# Substitutions in a minibinder against LolB

The target is the outer-membrane lipoprotein LolB from Chitinilyticum, or possibly one domain of it.

Target sequence: MREWLALFSVLVLAACAQLPSAPPSGYALSGKLSIRDARQSQQAMFGWQASAQEDRISIDSPLGQTLAALTIRYDDDGLPLSALFEQGGEMVQAADDPEALLKDLTGLSLPLEGLRWWLRGEVSPFTPAERHEQEGTVTLRQDGWTIEARDFRPLGKRQQPYRIQANRDDLQLRIVITDAIDNPTSELPSAP

Starting binder: MTEKEAFDKMLEIFLKEWKEAFGDDGGFLSDEEKEKIFAEAVEHVKDPKYAKYYKLYLEAKKQ

Predicted structure:
């Protein structure tokens, strides 16, 4: 009787721990994003180089000028430790809250913590989520966001969505992946 | 090529690229909104896709 309760408890704990500790091996994505809020609409290109310990993210103008670049580092449990904004190869600002820093510097309200997972068609392990898959479309609900991922293609040993849409209140985000690399070098491919 | 002609060639490429990426209404921006974004960004072109016309655009602006 108690051994069954301990096994059940271990299963619950393992599921929770496994979700926060399952960041991907290295990969790089680049693509286009379109974002709209109550005030304005914006378009940008982006690069996202991800690993277990670090994400390197660039936001570029639609014509290829880098507008912002940031590095987010993670602890062994996958929780953010630091965020660093770089411009022109120099450190500009560090902050505990990378989403607030991005908004302060660029005006973009990007859900970076969630996007680390949603860009893969997966839910973040840190908060309750719903996931539904039907006919090649994955729908996620998490943190007040509704995410739809489509156009899954192989990337190494996983399936990568090439079209992601995310909505929360009057904030709308659409992403199209144009290039994806499994296990890249230390740098993302530059925008062409 | 005039400044306007070079600008319009780059704008044509831009509108086509973004329409292909997001589809007809996938980017939720009108062509007018996209043209405004393009006009603000055109002073700092780095994407090689535009390099030919950007060079002509800059040359024409010097005249």
């Amino acid at each position: 009787m108690r051994e069954w309760l301990a096994l059940f408890s271990v299963l619950v704990l393992a599921a929770c721990a496994q979700l926060p500790s399952a960041p991907p091996s290295g990969y790089a994505l680049s693509g286009k994003l379109s974002i709209r809020d109550a005030r304005q609409s914006q378009q940008a290109m982006f690069g996202w180089q991800a690993s277990a310990q670090e994400d390197r993210i660039s936001i570029d103008s639609p014509l290829g000028q880098t507008l912002a670049a940031l590095t987010i580092r993670y602890d062994d449990d996958g929780l953010p430790l630091s965020a660093l904004f770089e411009q022109g190869g120099e450190m500009v600002q560090a902050a505990d809250d990378p989403e607030a820093l991005l908004k302060d510097l660029t005006g973009l309200s990007l859900p970076l913590e969630g996007l680390r997972w949603w860009l893969r068609g997966e839910v973040s392990p840190f908060t309750p989520a719903e996931r539904h898959e039907q006919e090649g479309t994955v729908t996620l609900r998490q943190d007040g966001w509704t995410i739809e991922a489509r156009d899954f293609r192989p990337l190494g040993k996983r399936q990568q969505p090439y079209r992601i849409q995310a909505n929360r209140d009057d904030l709308q985000l659409r992403i199209v992946i144009t290039d994806a690399i499994d296990n890249p070098t230390s740098e993302l491919p530059s925008a062409p | 090529m005039t400044e306007k002609e070079a600008f319009d060639k780059m704008l044509e490429i831009f509108l086509k690229e973004w329409k292909e990426a997001f589809g007809d209404d996938g980017g939720f921006l009108s062509d007018e909104e996209k043209e405004k974004i393009f006009a603000e960004a055109v002073e700092h072109v780095k994407d090689p896709k535009y390099a030919k016309y950007y060079k002509l655009y800059l040359e024409a602006k010097k005249q």

All structures, and all verdicts on whether binding rises, falls or holds, come from computation rather than measurement.

## The binder's helices and the loops between them

Round 1 makes F14→Y + A41→N in the binder, and predicted binding is improved. Y14, in helix 1, keeps the phenylalanine's packing against target P62 and L63, while its hydroxyl allows a hydrogen bond to target Q43. N41, in helix 2, touches target L63 as the alanine did. The new bond plausibly helps, though neither substitution is tested alone. Both carry forward in the current lead.

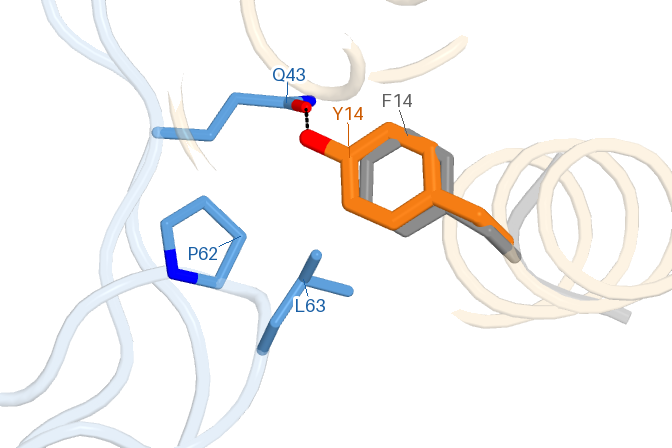
F14→Y beside target Q43, P62 and L63, with the old side chain gray, the new one orange and target residues blue. Each close-up shows one of several predicted models, with close polar atoms joined by dashes; the text counts only contacts that most of the models share.

Round 2 tries E33→R + D47→F, and predicted binding is greatly reduced. E33, in helix 2, forms a salt bridge with target R36 and a hydrogen bond with target S41. Arginine holds neither and may be repelled by R36. Loop residue F47 keeps its backbone bond to target L63 and adds packing on M45, P62 and G64, evidently without rescuing the pair.

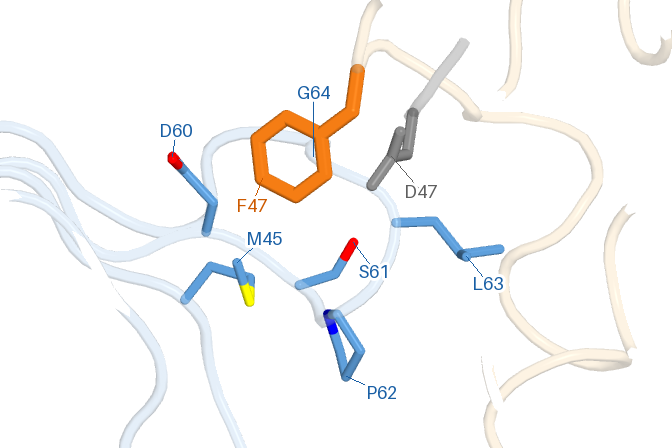
D47→F near target M45, P62, L63 and G64.

With F28→E + I37→M, round 3 is expected to give a much weaker binder. The F28 ring, in the loop after helix 1, lies across target S34, I35, R36, Q172 and R174. Glutamate retains only the backbone hydrogen bond to R36, despite the positive charges nearby. M37 keeps the isoleucine's contacts with target Q42 and Q43, so losing the ring is the likelier cause.

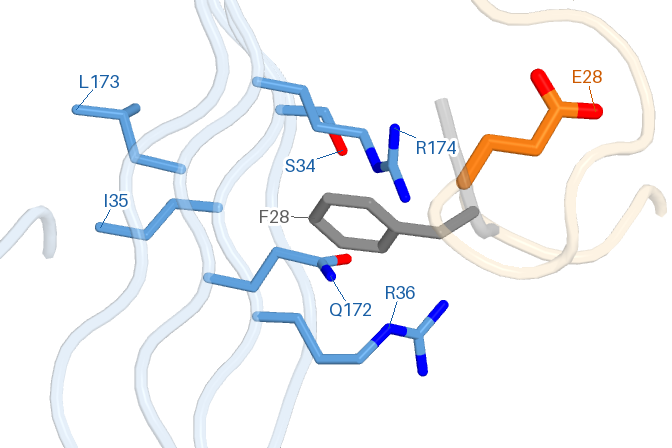
F28→E against target S34, I35, R36, Q172 and R174.

Round 4 introduces Y14→M + G27→T, and predicted binding is reduced. Methionine still reaches target P62 but gives up L63 and the hydrogen bond to Q43. Loop residue T27 rests on target S34, which the glycine only grazed, but this apparently does not compensate.

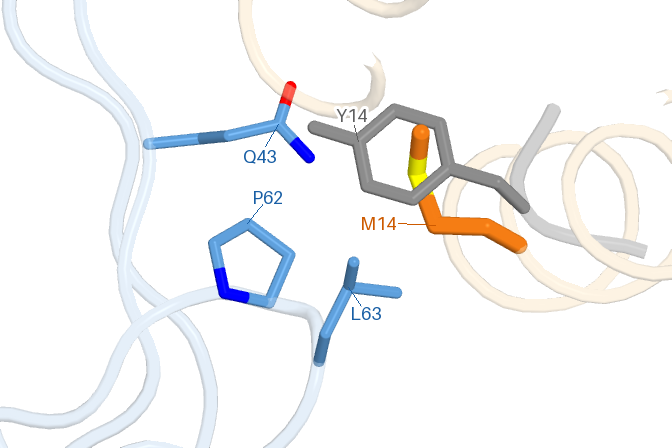
Y14→M beside target Q43, P62 and L63.

## Helix 1 and the target's strands

In round 5, Y14→F + F22→H greatly reduces predicted binding. The reversion at 14 removes the bond to target Q43. H22 gains a hydrogen bond to target S34 but loses the packing on L33 and I175 and the backbone bond to R163. This patch, which includes target V176 and the aliphatic stems of K32 and R174, probably suits a nonpolar ring better.

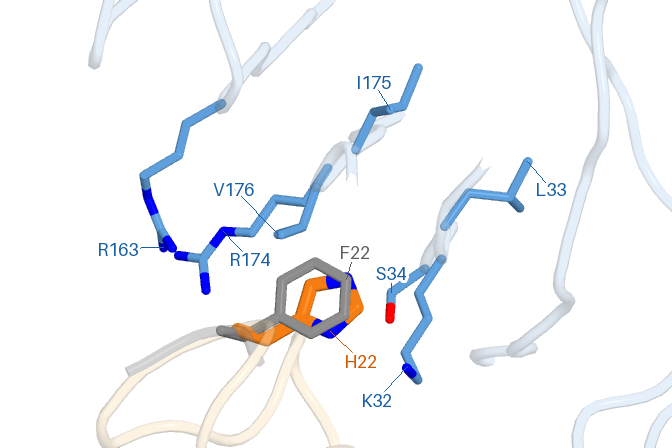
F22→H among target K32, L33, S34, R174, I175 and V176.

Round 6 combines A21→V + E33→N, and the result is expected to be a much weaker binder. V21 keeps the alanine's contacts with target K32 and R163 and adds V176. The shorter, neutral N33 holds neither target R36 nor S41. As in round 2, the missing acid is a plausible cause, although valine may also fit poorly.

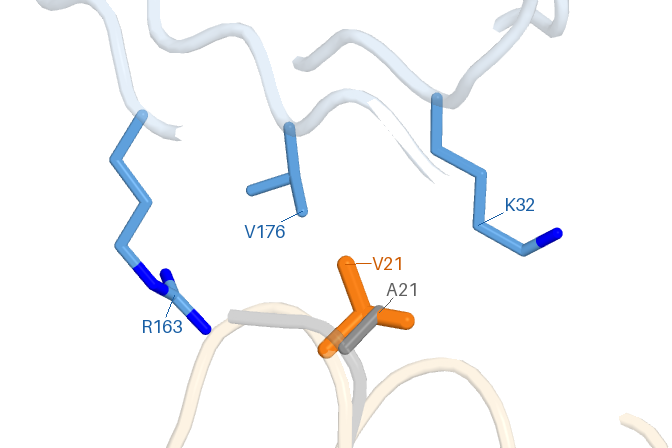
A21→V near target K32, R163 and V176.

Round 7 tests A21→P + F38→Q, and predicted binding is greatly reduced. The complex can no longer be modelled with confidence, so the new contacts are unknown. Proline may distort helix 1 where A21 meets target K32, and glutamine removes a helix 2 ring that lies against target L63.

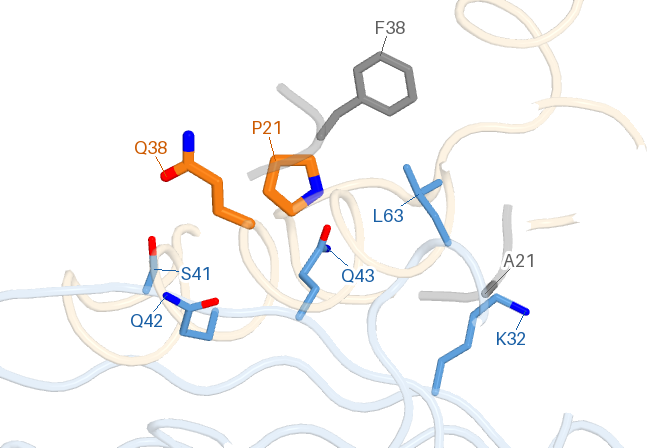
A21→P + F38→Q laid onto the earlier design's pose, with target K32, Q43 and L63.

E17→L + F28→W, in round 8, is expected to make a much weaker binder, again with no reliable binding arrangement. Leucine cannot reproduce the salt bridge from E17 to target K32, and tryptophan may be too bulky for the F28 site. Both explanations are tentative.

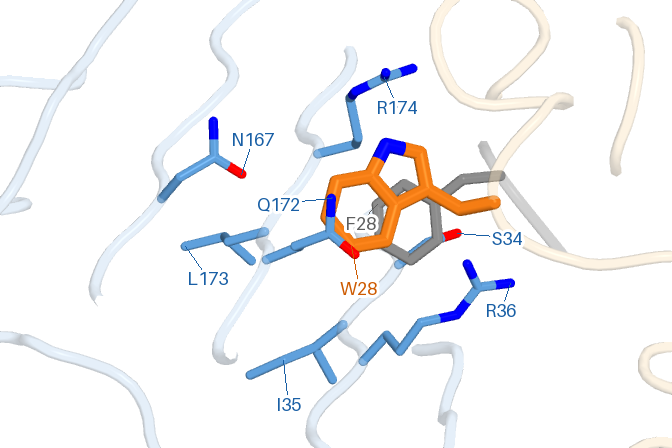
F28→W laid onto the earlier design's pose, with target S34, R36, Q172 and R174.

Round 9 makes E17→D + E40→I, and predicted binding is essentially unchanged. The shorter D17 loses its packing against target K32 but preserves the salt bridge, suggesting that charge matters more than length here. Position 40, in helix 2, has no lasting target contact with either residue. The current lead is retained.

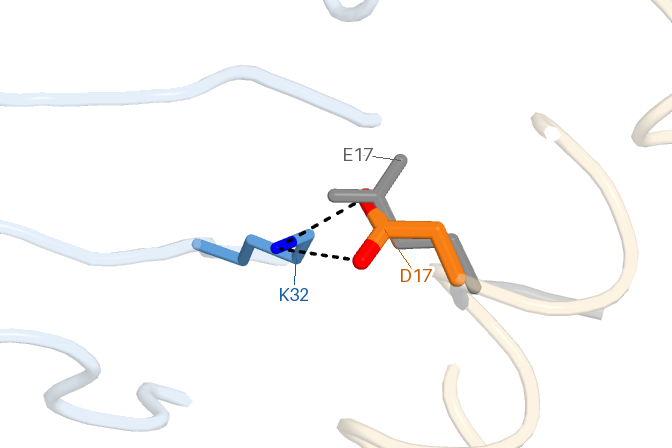
E17→D beside target K32.

After E17→Q + V45→T in round 10, predicted binding is greatly reduced. Q17 still touches target K32 but lacks the charge for a salt bridge. In the loop after helix 2, T45 trades the valine's nonpolar contact with target L63 for a hydrogen bond to its backbone. The comparison with D17 favors an acid at 17, though threonine may share the cost.

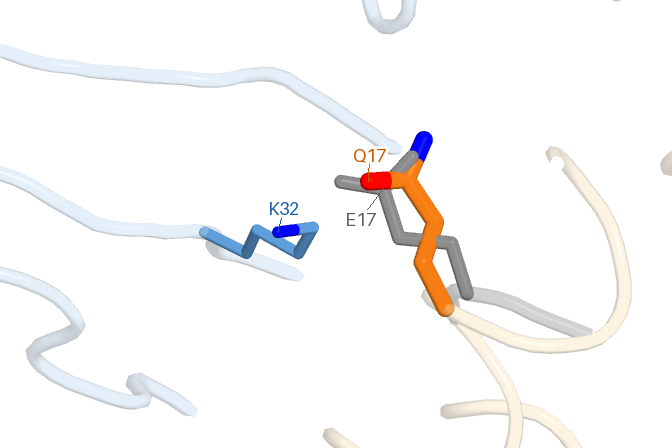
E17→Q beside target K32.

## Around the target's P62–Q65 loop

Round 11 pairs Y14→L + D47→E, giving what is expected to be a weaker binder. Like methionine, leucine touches target P62 but loses L63 and Q43. E47 keeps the backbone bond to target L63 and extends to M45 and G64. Binder E17 also loses its salt bridge to target K32, so the penalty may be partly indirect.

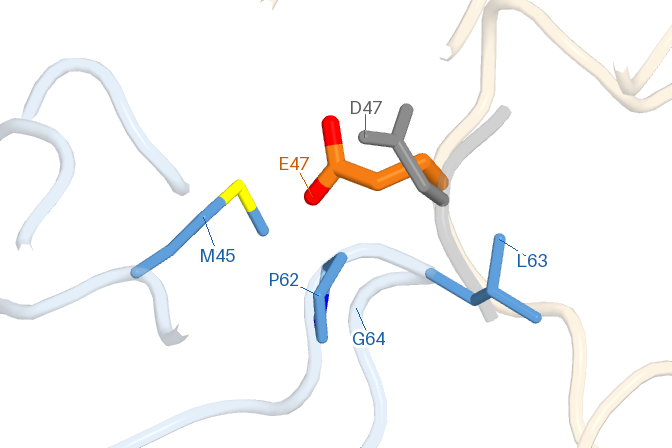
D47→E near target M45, L63 and G64.

Round 12 brings L29→P + H44→N, and predicted binding is improved. P29 keeps the leucine's contacts with target S41 and Q43 and adds S34, while N44 lies against target Q65 as the histidine did. Binder F28 loses its backbone bond to target R36. These small shifts explain little, but proline may stiffen its loop in a useful shape. Both substitutions join the current lead.

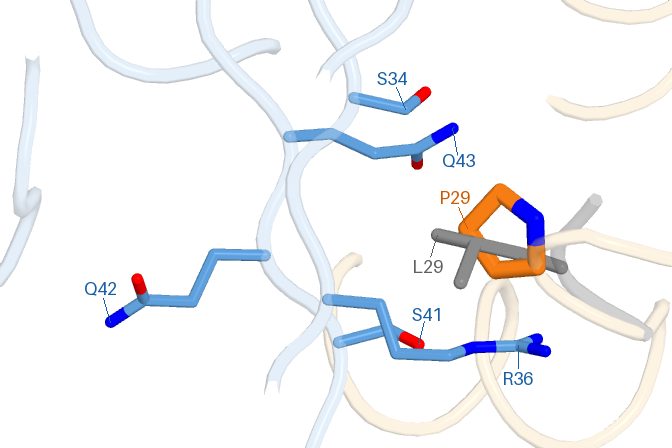
L29→P beside target S34, S41 and Q43.

Round 13 tries K34→L + Y50→I, and predicted binding is greatly reduced. L34, in helix 2, makes fuller contact with target Q43 than lysine did, but binder Y14 loses its hydrogen bond to that glutamine. In helix 3, I50 only brushes target L63, where the tyrosine ring sat firmly. Either loss could contribute.

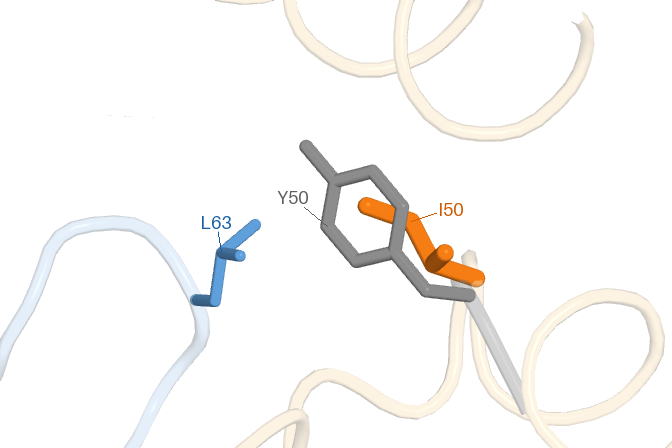
Y50→I beside target L63.

## The binder's aromatic side chains

The F22→L + I37→F variant of round 14 is expected to be a much weaker binder. L22 keeps target R174 and V176 but loses K32, L33, I175 and the backbone bond to R163, suggesting that hydrophobicity cannot replace the ring's size and shape. F37 leaves target Q42 and Q43 for P62, which may also be costly.

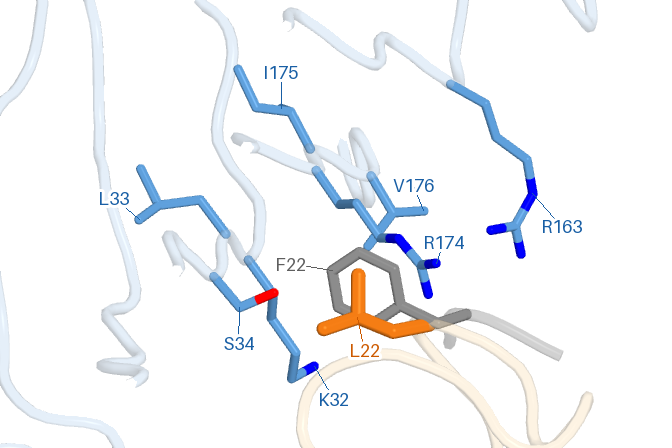
F22→L among target K32, L33, R174, I175 and V176.

In round 15, A21→V + F38→Y greatly reduces predicted binding. V21 again adds target V176, but Y38 no longer holds target L63. The binder shifts on the target, and its W18 loses target A44 and P62. Extra bulk at 21 or the hydroxyl at 38 could be responsible.

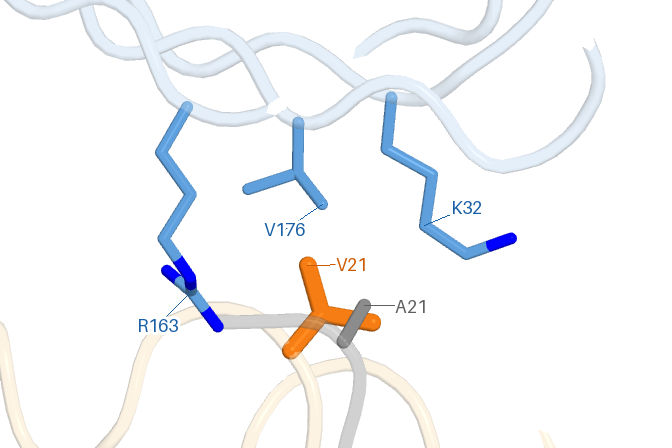
A21→V near target K32, R163 and V176.

Round 16 makes W18→N + N44→E, which is expected to yield a much weaker binder. The large W18 ring, in helix 1, spans target K32, L33, Q43, A44 and P62. Asparagine offers only a hydrogen bond to Q43. Since E44 still touches target Q65, the lost ring probably dominates.

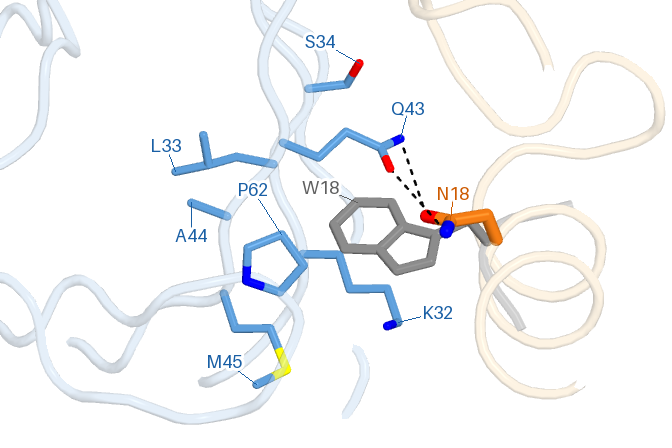
W18→N among target K32, L33, Q43, A44 and P62.

## Charged positions in and near the binder's loops

With G23→K + E35→K in round 17, predicted binding is improved. Neither loop position 23 nor helix 2 position 35 steadily contacts the target, before or after. However, binder D24 gains a salt bridge with target R163, and binder D25 a hydrogen bond with target Q165, while binder A21 loses its backbone bond to R163. The effect seems indirect, perhaps a reshaping of the loop. Both lysines enter the current lead.

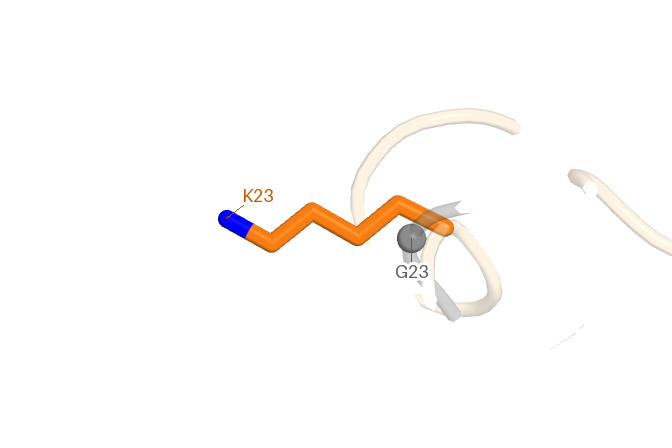
G23→K, with no target residue close enough to be drawn.

Round 18 tests D24→H + K46→I, and predicted binding is about the same. H24 loses the salt bridge to target R163 but keeps the packing and backbone bond, so that bridge appears dispensable. I46 preserves the lysine's backbone bond to target L63 and its contacts with G64 and Q65. Neither substitution is kept.

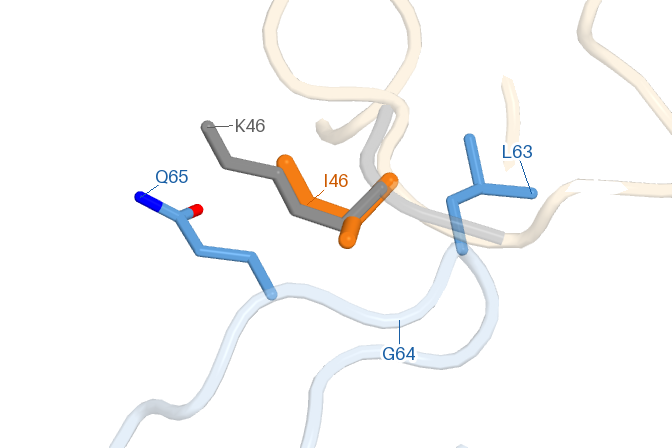
K46→I beside target L63, G64 and Q65.

## The interface as a whole

The best design carries F14→Y + G23→K + L29→P + E35→K + A41→N + H44→N. Its interface is modelled with confidence, and it is expected to be a much stronger binder than the starting design.

Final binder: MTEKEAFDKMLEIYLKEWKEAFKDDGGFPSDEEKKKIFAENVENVKDPKYAKYYKLYLEAKKQ

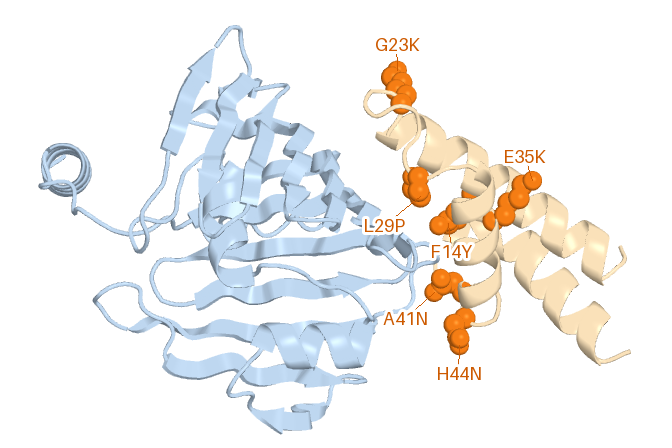
The final complex, with the target pale blue, the binder pale orange and side chains that differ from the start as orange spheres.

Because substitutions come in pairs, preferences at single positions remain inferences. The predictions favor broad aromatic coverage of the target's strands: binder W18 over target K32, Q43 and A44, F22 over L33, I175 and V176, and F28 over S34, R36 and R174. Between the first two rings, a small alanine is favored at binder position 21. They also favor enclosing target L63 with binder Y14, F38, V45 and Y50, while the backbone at binder positions 46 and 47 hydrogen-bonds to it.

The favored polar contacts are an acid at binder 17 for target K32, glutamate at 33 for target R36 and S41, and tyrosine at 14 for target Q43. The binder's first loop fares best with K23 and P29, alongside K35 and N44, and I37 is best left against target Q42 and Q43.

The predictions argue against shrinking the binder's aromatic side chains, enlarging F28 or F38, neutralizing or reversing the charges at 17 and 33, and placing valine or proline at 21. Extra contacts on one side chain rarely appear to offset such changes.